The target was the protein Tlp homolog, or possibly one domain of it, and the binder was a nanobody (VHH).

Target sequence: MKNKPDDRRDNVDKIQYNITKTIQNCELADEMIAKTDDEKTKKTLIEKNERRREALDGMREEIKDEARDKKNGYM

Starting nanobody: QVQLVESGGGMVQPGGSLRLSCAASGFTVGDYDMSWVRRAPGKGPEWVSSILSGDSITLYADSVKGRFTISRDNAKNTLYLQMNSLKPEDTALYYCAKSKYGFSLLGADWGQGTQVTVSS

Structure prediction before any mutation:
Amino acid sequence: MKNKPDDRRDNVDKIQYNITKTIQNCELADEMIAKTDDEKTKKTLIEKNERRREALDGMREEIKDEARDKKNGYM
Amino acid sequence: QVQLVESGGGMVQPGGSLRLSCAASGFTVGDYDMSWVRRAPGKGPEWVSSILSGDSITLYADSVKGRFTISRDNAKNTLYLQMNSLKPEDTALYYCAKSKYGFSLLGADWGQGTQVTVSS
């Protein structure tokens, strides 16, 4: 498998891809929340989206760390 | 009192270019992740691009990568989207957004939008 420094650029690309997919899911859920009249369903969708935002926060920090490490040569 | 005002839209032919601007007030654009989102006729919102706070890491949807460039000018408190090689599929109302987590529109502040129309 990939153990070389060039794989670090691929990691930023993979994190970017995951961020992009998660944004799309958040946007779909926001649209559904706005259209949902059932309070139980709305609450479930809101809670799922909060977990997605927590994941986005983690991926945001991860992509920043990966970009910094590449610039500083730590990898 | 957060306010975002988009401008720079218009009608262009395929292959053309436009530069969108988003003038911000009530906050400093460099302190937040900022995004461009578009809404094509008959479709829901589509994330286009983001620029992260502090590090200026930029992110692009696959449909625009290589053609669009997001940037900001902290001195002017303004976000930009340079759009090159425009296609009819890029026709949409474009919004800039201040997002709580950089990529979510729930609870985001966003402007009135600026229309981009790409047609022969």

The site lay across two helical stretches of the target. One presented Q16, I19, T20, I23, Q24 and E27, and the other R53, L56, D57, R60, I63, K64 and A67, so that nonpolar side chains sat among polar and charged ones. Residues are numbered sequentially along each chain, with no antibody scheme applied.

At the start, the nanobody's CDR1 formed a salt bridge from D33 to target R60. In CDR2, I57 lay against target I63, K64 and A67, and L59 against target Q16 and I19. F103 in CDR3 covered target I19, I23 and L56, while framework W47 rested on target T20 and I23. Each trial mutated the running best nanobody. All structures and outcomes here are a model's predictions, untested by experiment.

The first trial combined V29F in CDR1 with S53T in CDR2 and gave a predicted gain over the starting design. Position 29 had no lasting contact with the target in either form. S53 had hydrogen-bonded to target R60, whereas threonine only grazed R60 and K64; elsewhere, framework D62 acquired a hydrogen bond to target Q24. These contacts did not clearly explain the gain. Both mutations were carried forward.

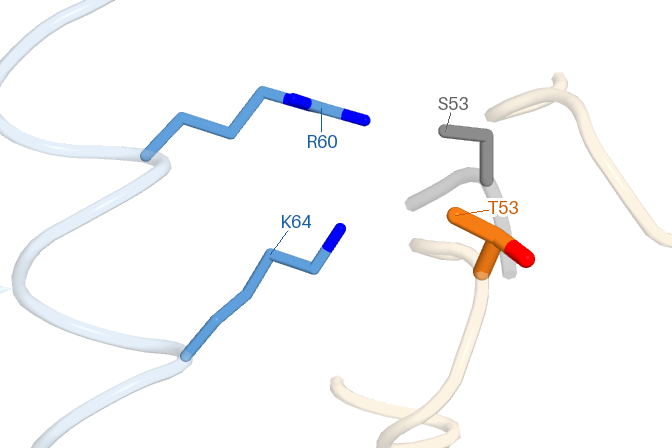
S53T beside target R60 and K64, with the old side chain in gray, the new one in orange and target residues in blue. Throughout, dashed lines are the polar contacts of just the one model drawn; the text goes by what most predictions agree on, which may be fewer bonds.

T53W and D55W, both in CDR2, were predicted to impair binding. T53 had sat at the edge of target R60 and K64, and D55 had leaned on target A67. With two tryptophans the nanobody could not be placed reliably, perhaps because the loop lacked room for so much bulk beside the helix.

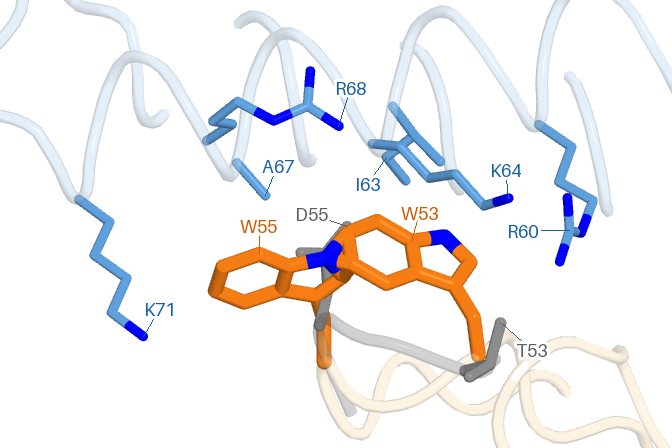
T53W and D55W near target R60, K64, A67 and R68.

Pairing D33Y in CDR1 with L52W in CDR2 brought a large predicted loss. D33 had both packed against target R60 and paired with its charge, while L52 had lightly touched target R60, I63 and K64. No dependable pose emerged. Tyrosine cannot replace a carboxylate in a salt bridge, which offered one explanation, and crowding by the tryptophan offered another.

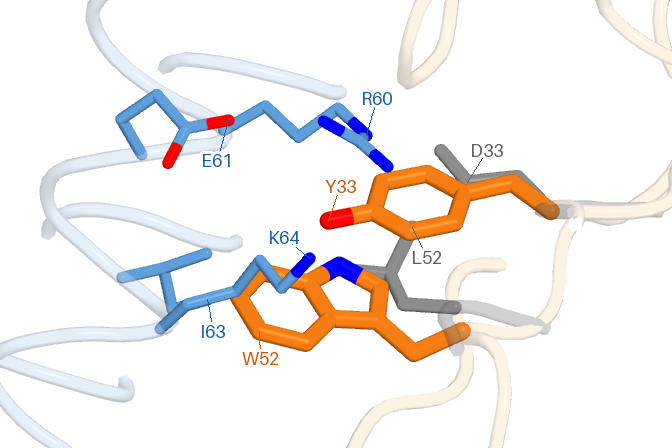
D33Y and L52W overlaid on the earlier design's pose, near target R60, I63 and K64.

The variant carrying D33Y, T53Q and G102Q was far less likely to bind, by the model. All three original residues had been near target R60, with D33 forming the salt bridge and T53 and CDR3's G102 just reaching it. The variant's position was uncertain. Removal of the acid was again a plausible cause, though either glutamine could have contributed.

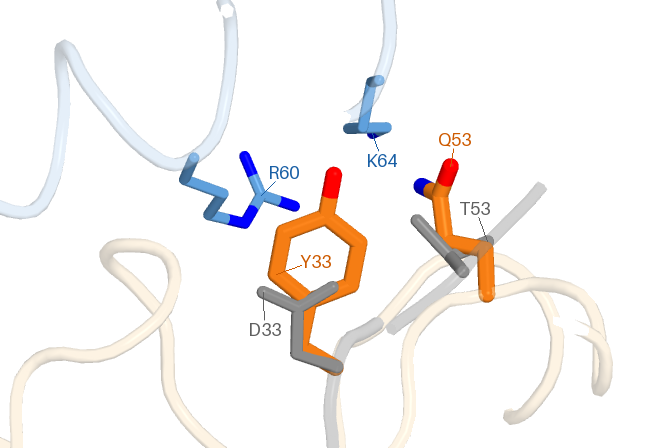
D33Y and T53Q overlaid on the earlier design's pose, with target R60 and K64.

I57V in CDR2 and L106R in CDR3 left predicted binding about the same. Valine, one carbon smaller than isoleucine, kept the contact with target I63 but gave up K64 and A67. Arginine at 106 lay against target R53 as leucine had, despite the like charges. The lost contacts therefore seemed dispensable in this combination. Neither mutation was kept.

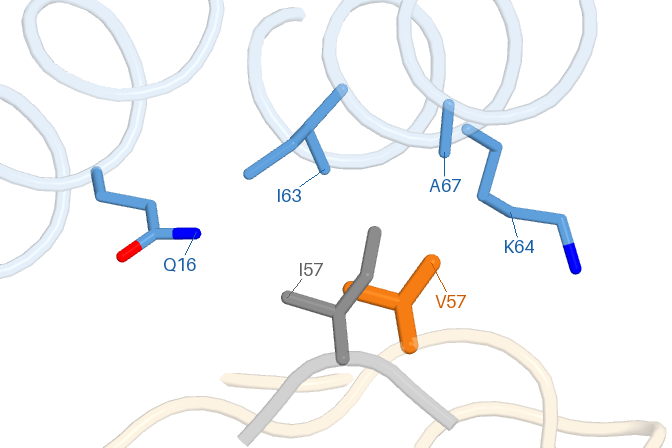
I57V among target Q16, I63, K64 and A67.

With D33R, D55W and L106D together, the nanobody was expected to be a much weaker binder. The replaced residues had contacted target R60, A67 and R53, respectively, and the model found no convincing arrangement without them. D33R put a positive charge where an acid had paired with target R60, so repulsion was a likely factor, although the other mutations could not be excluded.

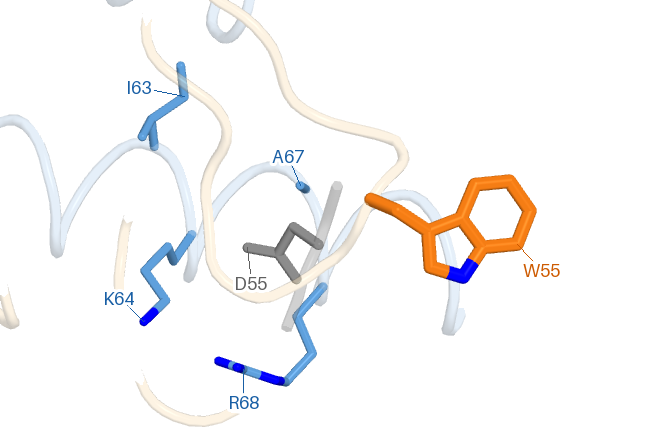
D55W overlaid on the earlier design's pose, near target K64, A67 and R68.

I57M with L106D was inferior by the score. The branched I57 had spanned target I63, K64 and A67, and L106 had rested on target R53. Methionine is more flexible than isoleucine, and aspartate gives up nonpolar surface for a charge. That charge might have paired with target R53, but the pose was too uncertain to show such a bond or explain the loss.

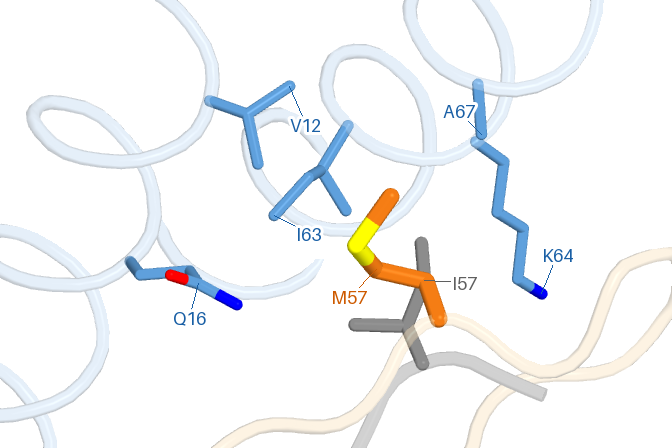
I57M near target Q16, I63, K64 and A67.

D55G in CDR2 and Y101L in CDR3 produced a large predicted gain. Y101 had only brushed target D57, whereas leucine settled against target I23 and R60, joining the two helical stretches. Glycine at 55 gave up the contact with target A67. Elsewhere, the binder's W47 gained packing on target Q24, and backbone hydrogen bonds linked binder D62 to target Q24 and binder G102 to target R53. The leucine's fit was the most evident explanation, but glycine may also have relaxed CDR2. This variant became the running best.

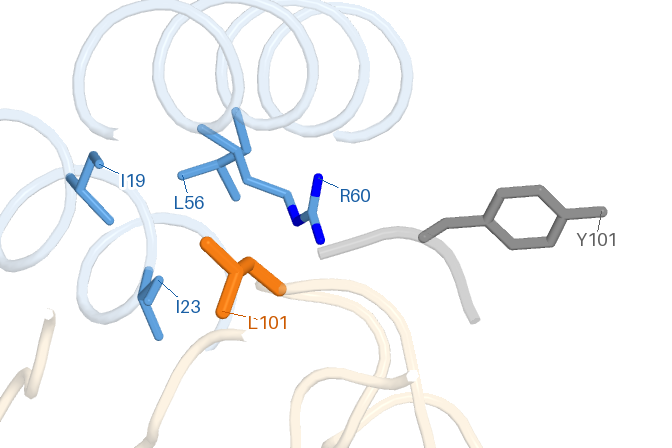
Y101L with target I19, I23, L56 and R60, the old binder overlaid on the new pose.

Two CDR3 mutations, G102L and L106D, were predicted to impair binding severely. The backbone hydrogen bond from G102 to target R53 disappeared, and the new leucine scarcely reached target L56. D106 lost the light contact that L106 had made with R53. The binder's F103 gained target I23 and L56 as its L101 left I23, suggesting that a side chain at 102 had rearranged the loop.

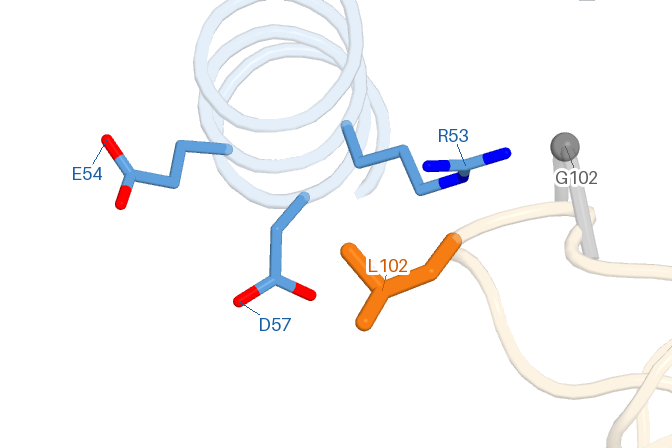
G102L with target R53, E54 and D57, the old binder overlaid on the new pose.

A trial of I57W and G102D gave a design far inferior by the score. I57 had lain against target I63 and A67, and G102 had bonded through the backbone to target R53. The variant had no trustworthy pose. Tryptophan may have been too large, and aspartate, although opposite in charge to R53, may have resisted a backbone shape that glycine adopts easily.

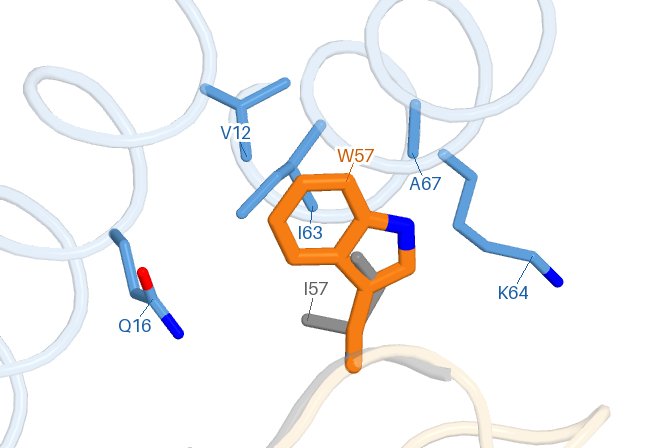
I57W overlaid on the earlier design's pose, near target Q16, I63 and A67.

Y32H in CDR1 and L101F in CDR3 made the nanobody much less likely to bind, by the model. Position 32 made no steady target contact before or after. Phenylalanine at 101 only skimmed target D57 and R60, leaving target I23 to the binder's F103, and G102 lost its hydrogen bond to target R53. The flat ring apparently could not occupy the leucine's place.

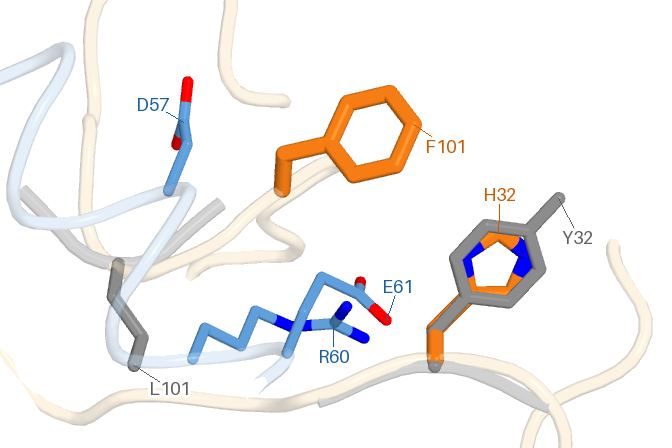
L101F and Y32H with target D57, R60 and E61, the old binder overlaid on the new pose.

When L101F was paired with L106F, the result was a large predicted loss. F101 retained only a faint contact with target R60, and F106 had no stable partner. The binder's W47 and D62 lost contacts with target Q24, and its T53 lost a hydrogen bond it had been making to target K64. Two losses sharing L101F pointed toward that mutation, though it was never tried alone.

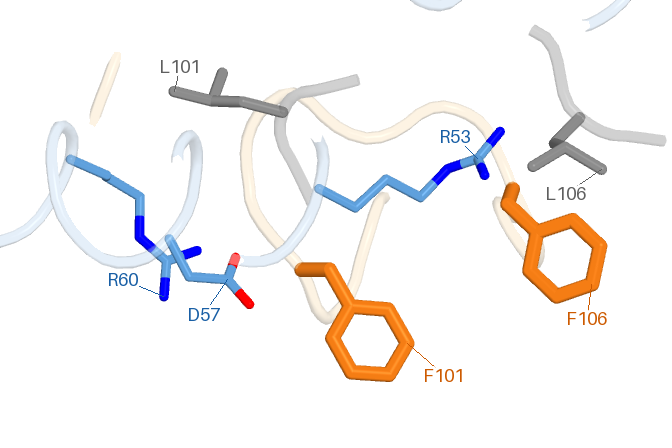
L101F and L106F with target R53, D57 and R60, the old binder overlaid on the new pose.

D33Y, L59A and L101I, one in each CDR, were expected to make a far weaker binder. They altered the salt bridge to target R60, the packing on target Q16 and I19, and the packing on target I23 and R60 all at once. The model could not settle on a complex, and the trial left open whether isoleucine alone would serve at 101.

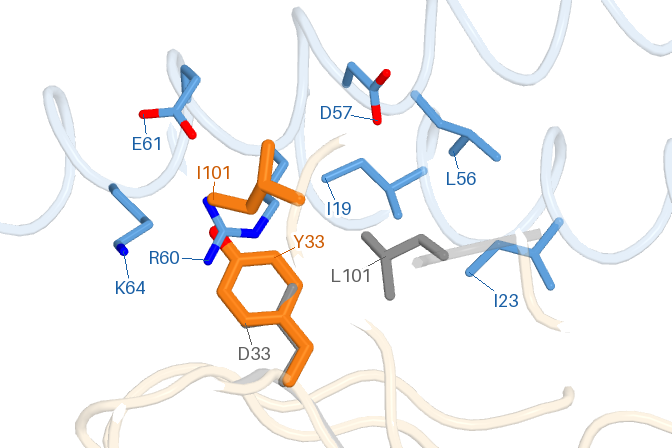
L101I and D33Y overlaid on the earlier design's pose, near target I23, L56 and R60.

The adjacent CDR3 mutations L105Y and L106D gave a predicted loss. L105 had been in slight contact with target E27 and D30, and tyrosine both packed against E27 and hydrogen-bonded to it. However, D106 did not engage target R53, binder F103 lost its packing there, and binder D62 lost a salt bridge to target K21. These costs seemed to outweigh the local gain.

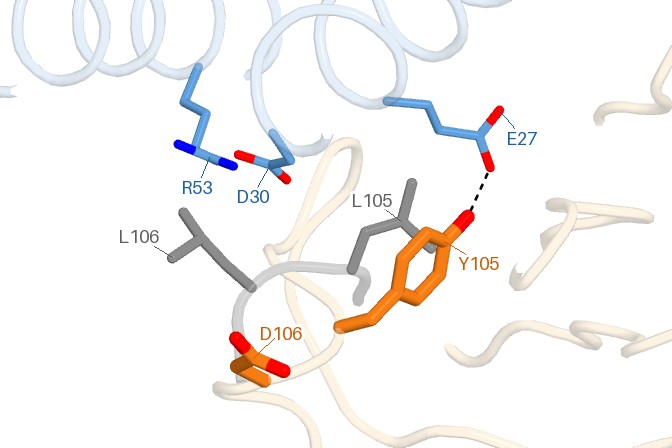
L105Y and L106D beside target E27, D30 and R53.

D31S in CDR1, together with T53D and G54D in CDR2, was predicted to improve binding. In place of T53's hydrogen bond to target K64, D53 formed salt bridges with both R60 and K64. Position 54, previously without a partner, also paired with K64, while position 31 stayed out of contact. Binder L52 gained packing on target R60 and binder K100 a salt bridge to target D57, although I57 let go of target A67. Matching the basic patch with acids probably drove the gain, but no mutation was isolated. All three entered the running best.

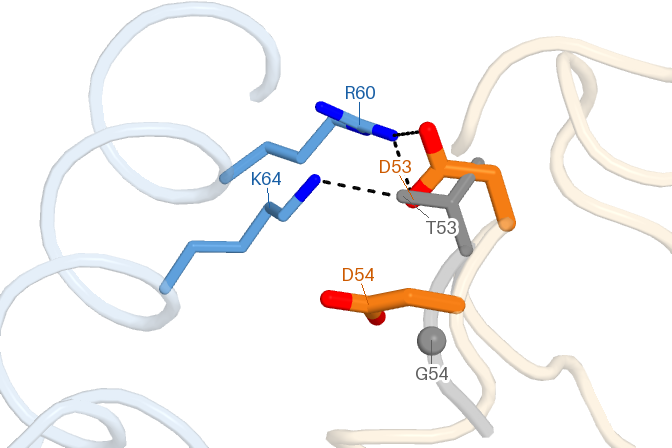
T53D and G54D beside target R60 and K64.

L101R and F103M in CDR3 were far inferior by the score. L101 had by now been nestled against target I23, L56 and R60; arginine instead formed salt bridges with target E50 and D57. Methionine at 103 contacted target I19, L56 and R60, where phenylalanine had merely grazed R53. The pose shifted, and although binder L106 gained packing on target R53, the framework lost its bonds from W47 to target E27 and from D62 to target K21 and Q24. The new contacts appeared not to make up for the displaced ones.

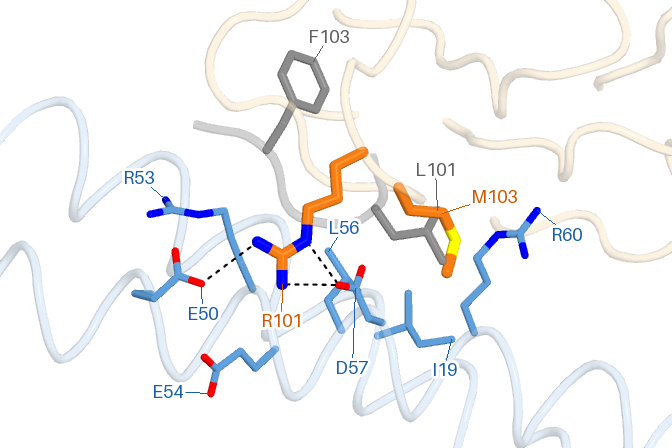
L101R and F103M with target I19, E50, L56, D57 and R60, the old binder overlaid on the new pose.

L101D with S104N, in the same loop, led to a large predicted loss. S104 had been only marginally in touch with target D30 and R53, so the more likely cause was replacing leucine with a charge beside target I23 and L56, where an acid would be costly to bury. No reliable pose was available to support that reading.

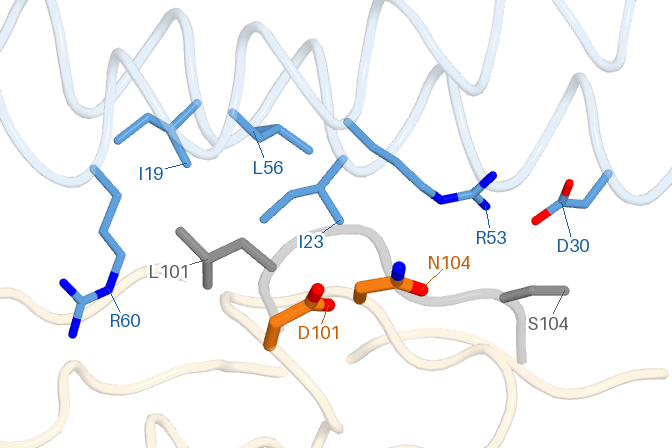
L101D and S104N overlaid on the earlier design's pose, near target I23, D30, R53 and L56.

I57E and L59P in CDR2 were predicted to impair binding greatly. I57 had rested on target I63, and L59 on target Q16 and I19; after the change, the binding arrangement was uncertain. Glutamate brought charge to a nonpolar contact, and proline may have distorted the strand next to binder T58, which had a backbone hydrogen bond with target Q16.

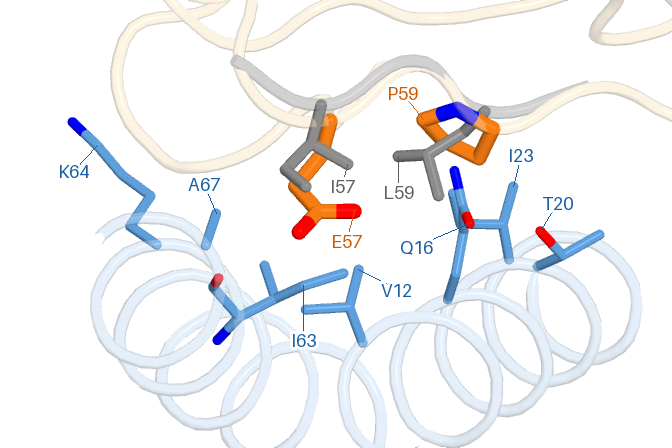
I57E and L59P overlaid on the earlier design's pose, near target Q16, T20 and I63.

The best design overall was the one made by D31S, T53D and G54D. Relative to the start it carried V29F, D31S, S53D, G54D, D55G and Y101L. It was expected to be a much stronger binder than the starting nanobody, and its interface was modelled with confidence.

Final nanobody: QVQLVESGGGMVQPGGSLRLSCAASGFTFGSYDMSWVRRAPGKGPEWVSSILDDGSITLYADSVKGRFTISRDNAKNTLYLQMNSLKPEDTALYYCAKSKLGFSLLGADWGQGTQVTVSS

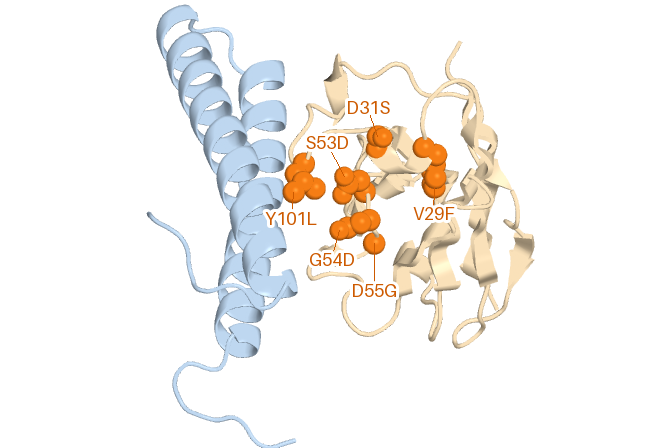
The whole final complex, with the target in pale blue, the binder in pale orange and side chains that differ from the start as orange spheres.

Against this target, the predictions favored acids facing the basic patch and aliphatic side chains on the nonpolar surface. Aspartates at binder positions 33, 53 and 54 engaged target R60 and K64, and binder K100 complemented target D57. Leucine at 101 fitted against target I23, L56 and R60, with glycine at 102 providing a backbone bond to target R53. In CDR2, isoleucine at 57 covered target I63, with valine apparently tolerated, and leucine at 59 covered target Q16 and I19. Framework W47 and D62 held the target stretch from T20 to E27, beside the contacts of binder L105 and L106 with target E27 and D30.

The predictions disfavored variants that removed the binder's acid at 33, put an aromatic or charged residue at 101, gave 102 a side chain, introduced tryptophan into CDR2, replaced the leucine at 59 or carried aspartate at 106. Because mutations always came in groups, these warnings were firmest where they recurred with different partners. New hydrogen bonds and salt bridges were not enough in themselves, and were favored when the leucine at 101 and the framework contacts stayed in place.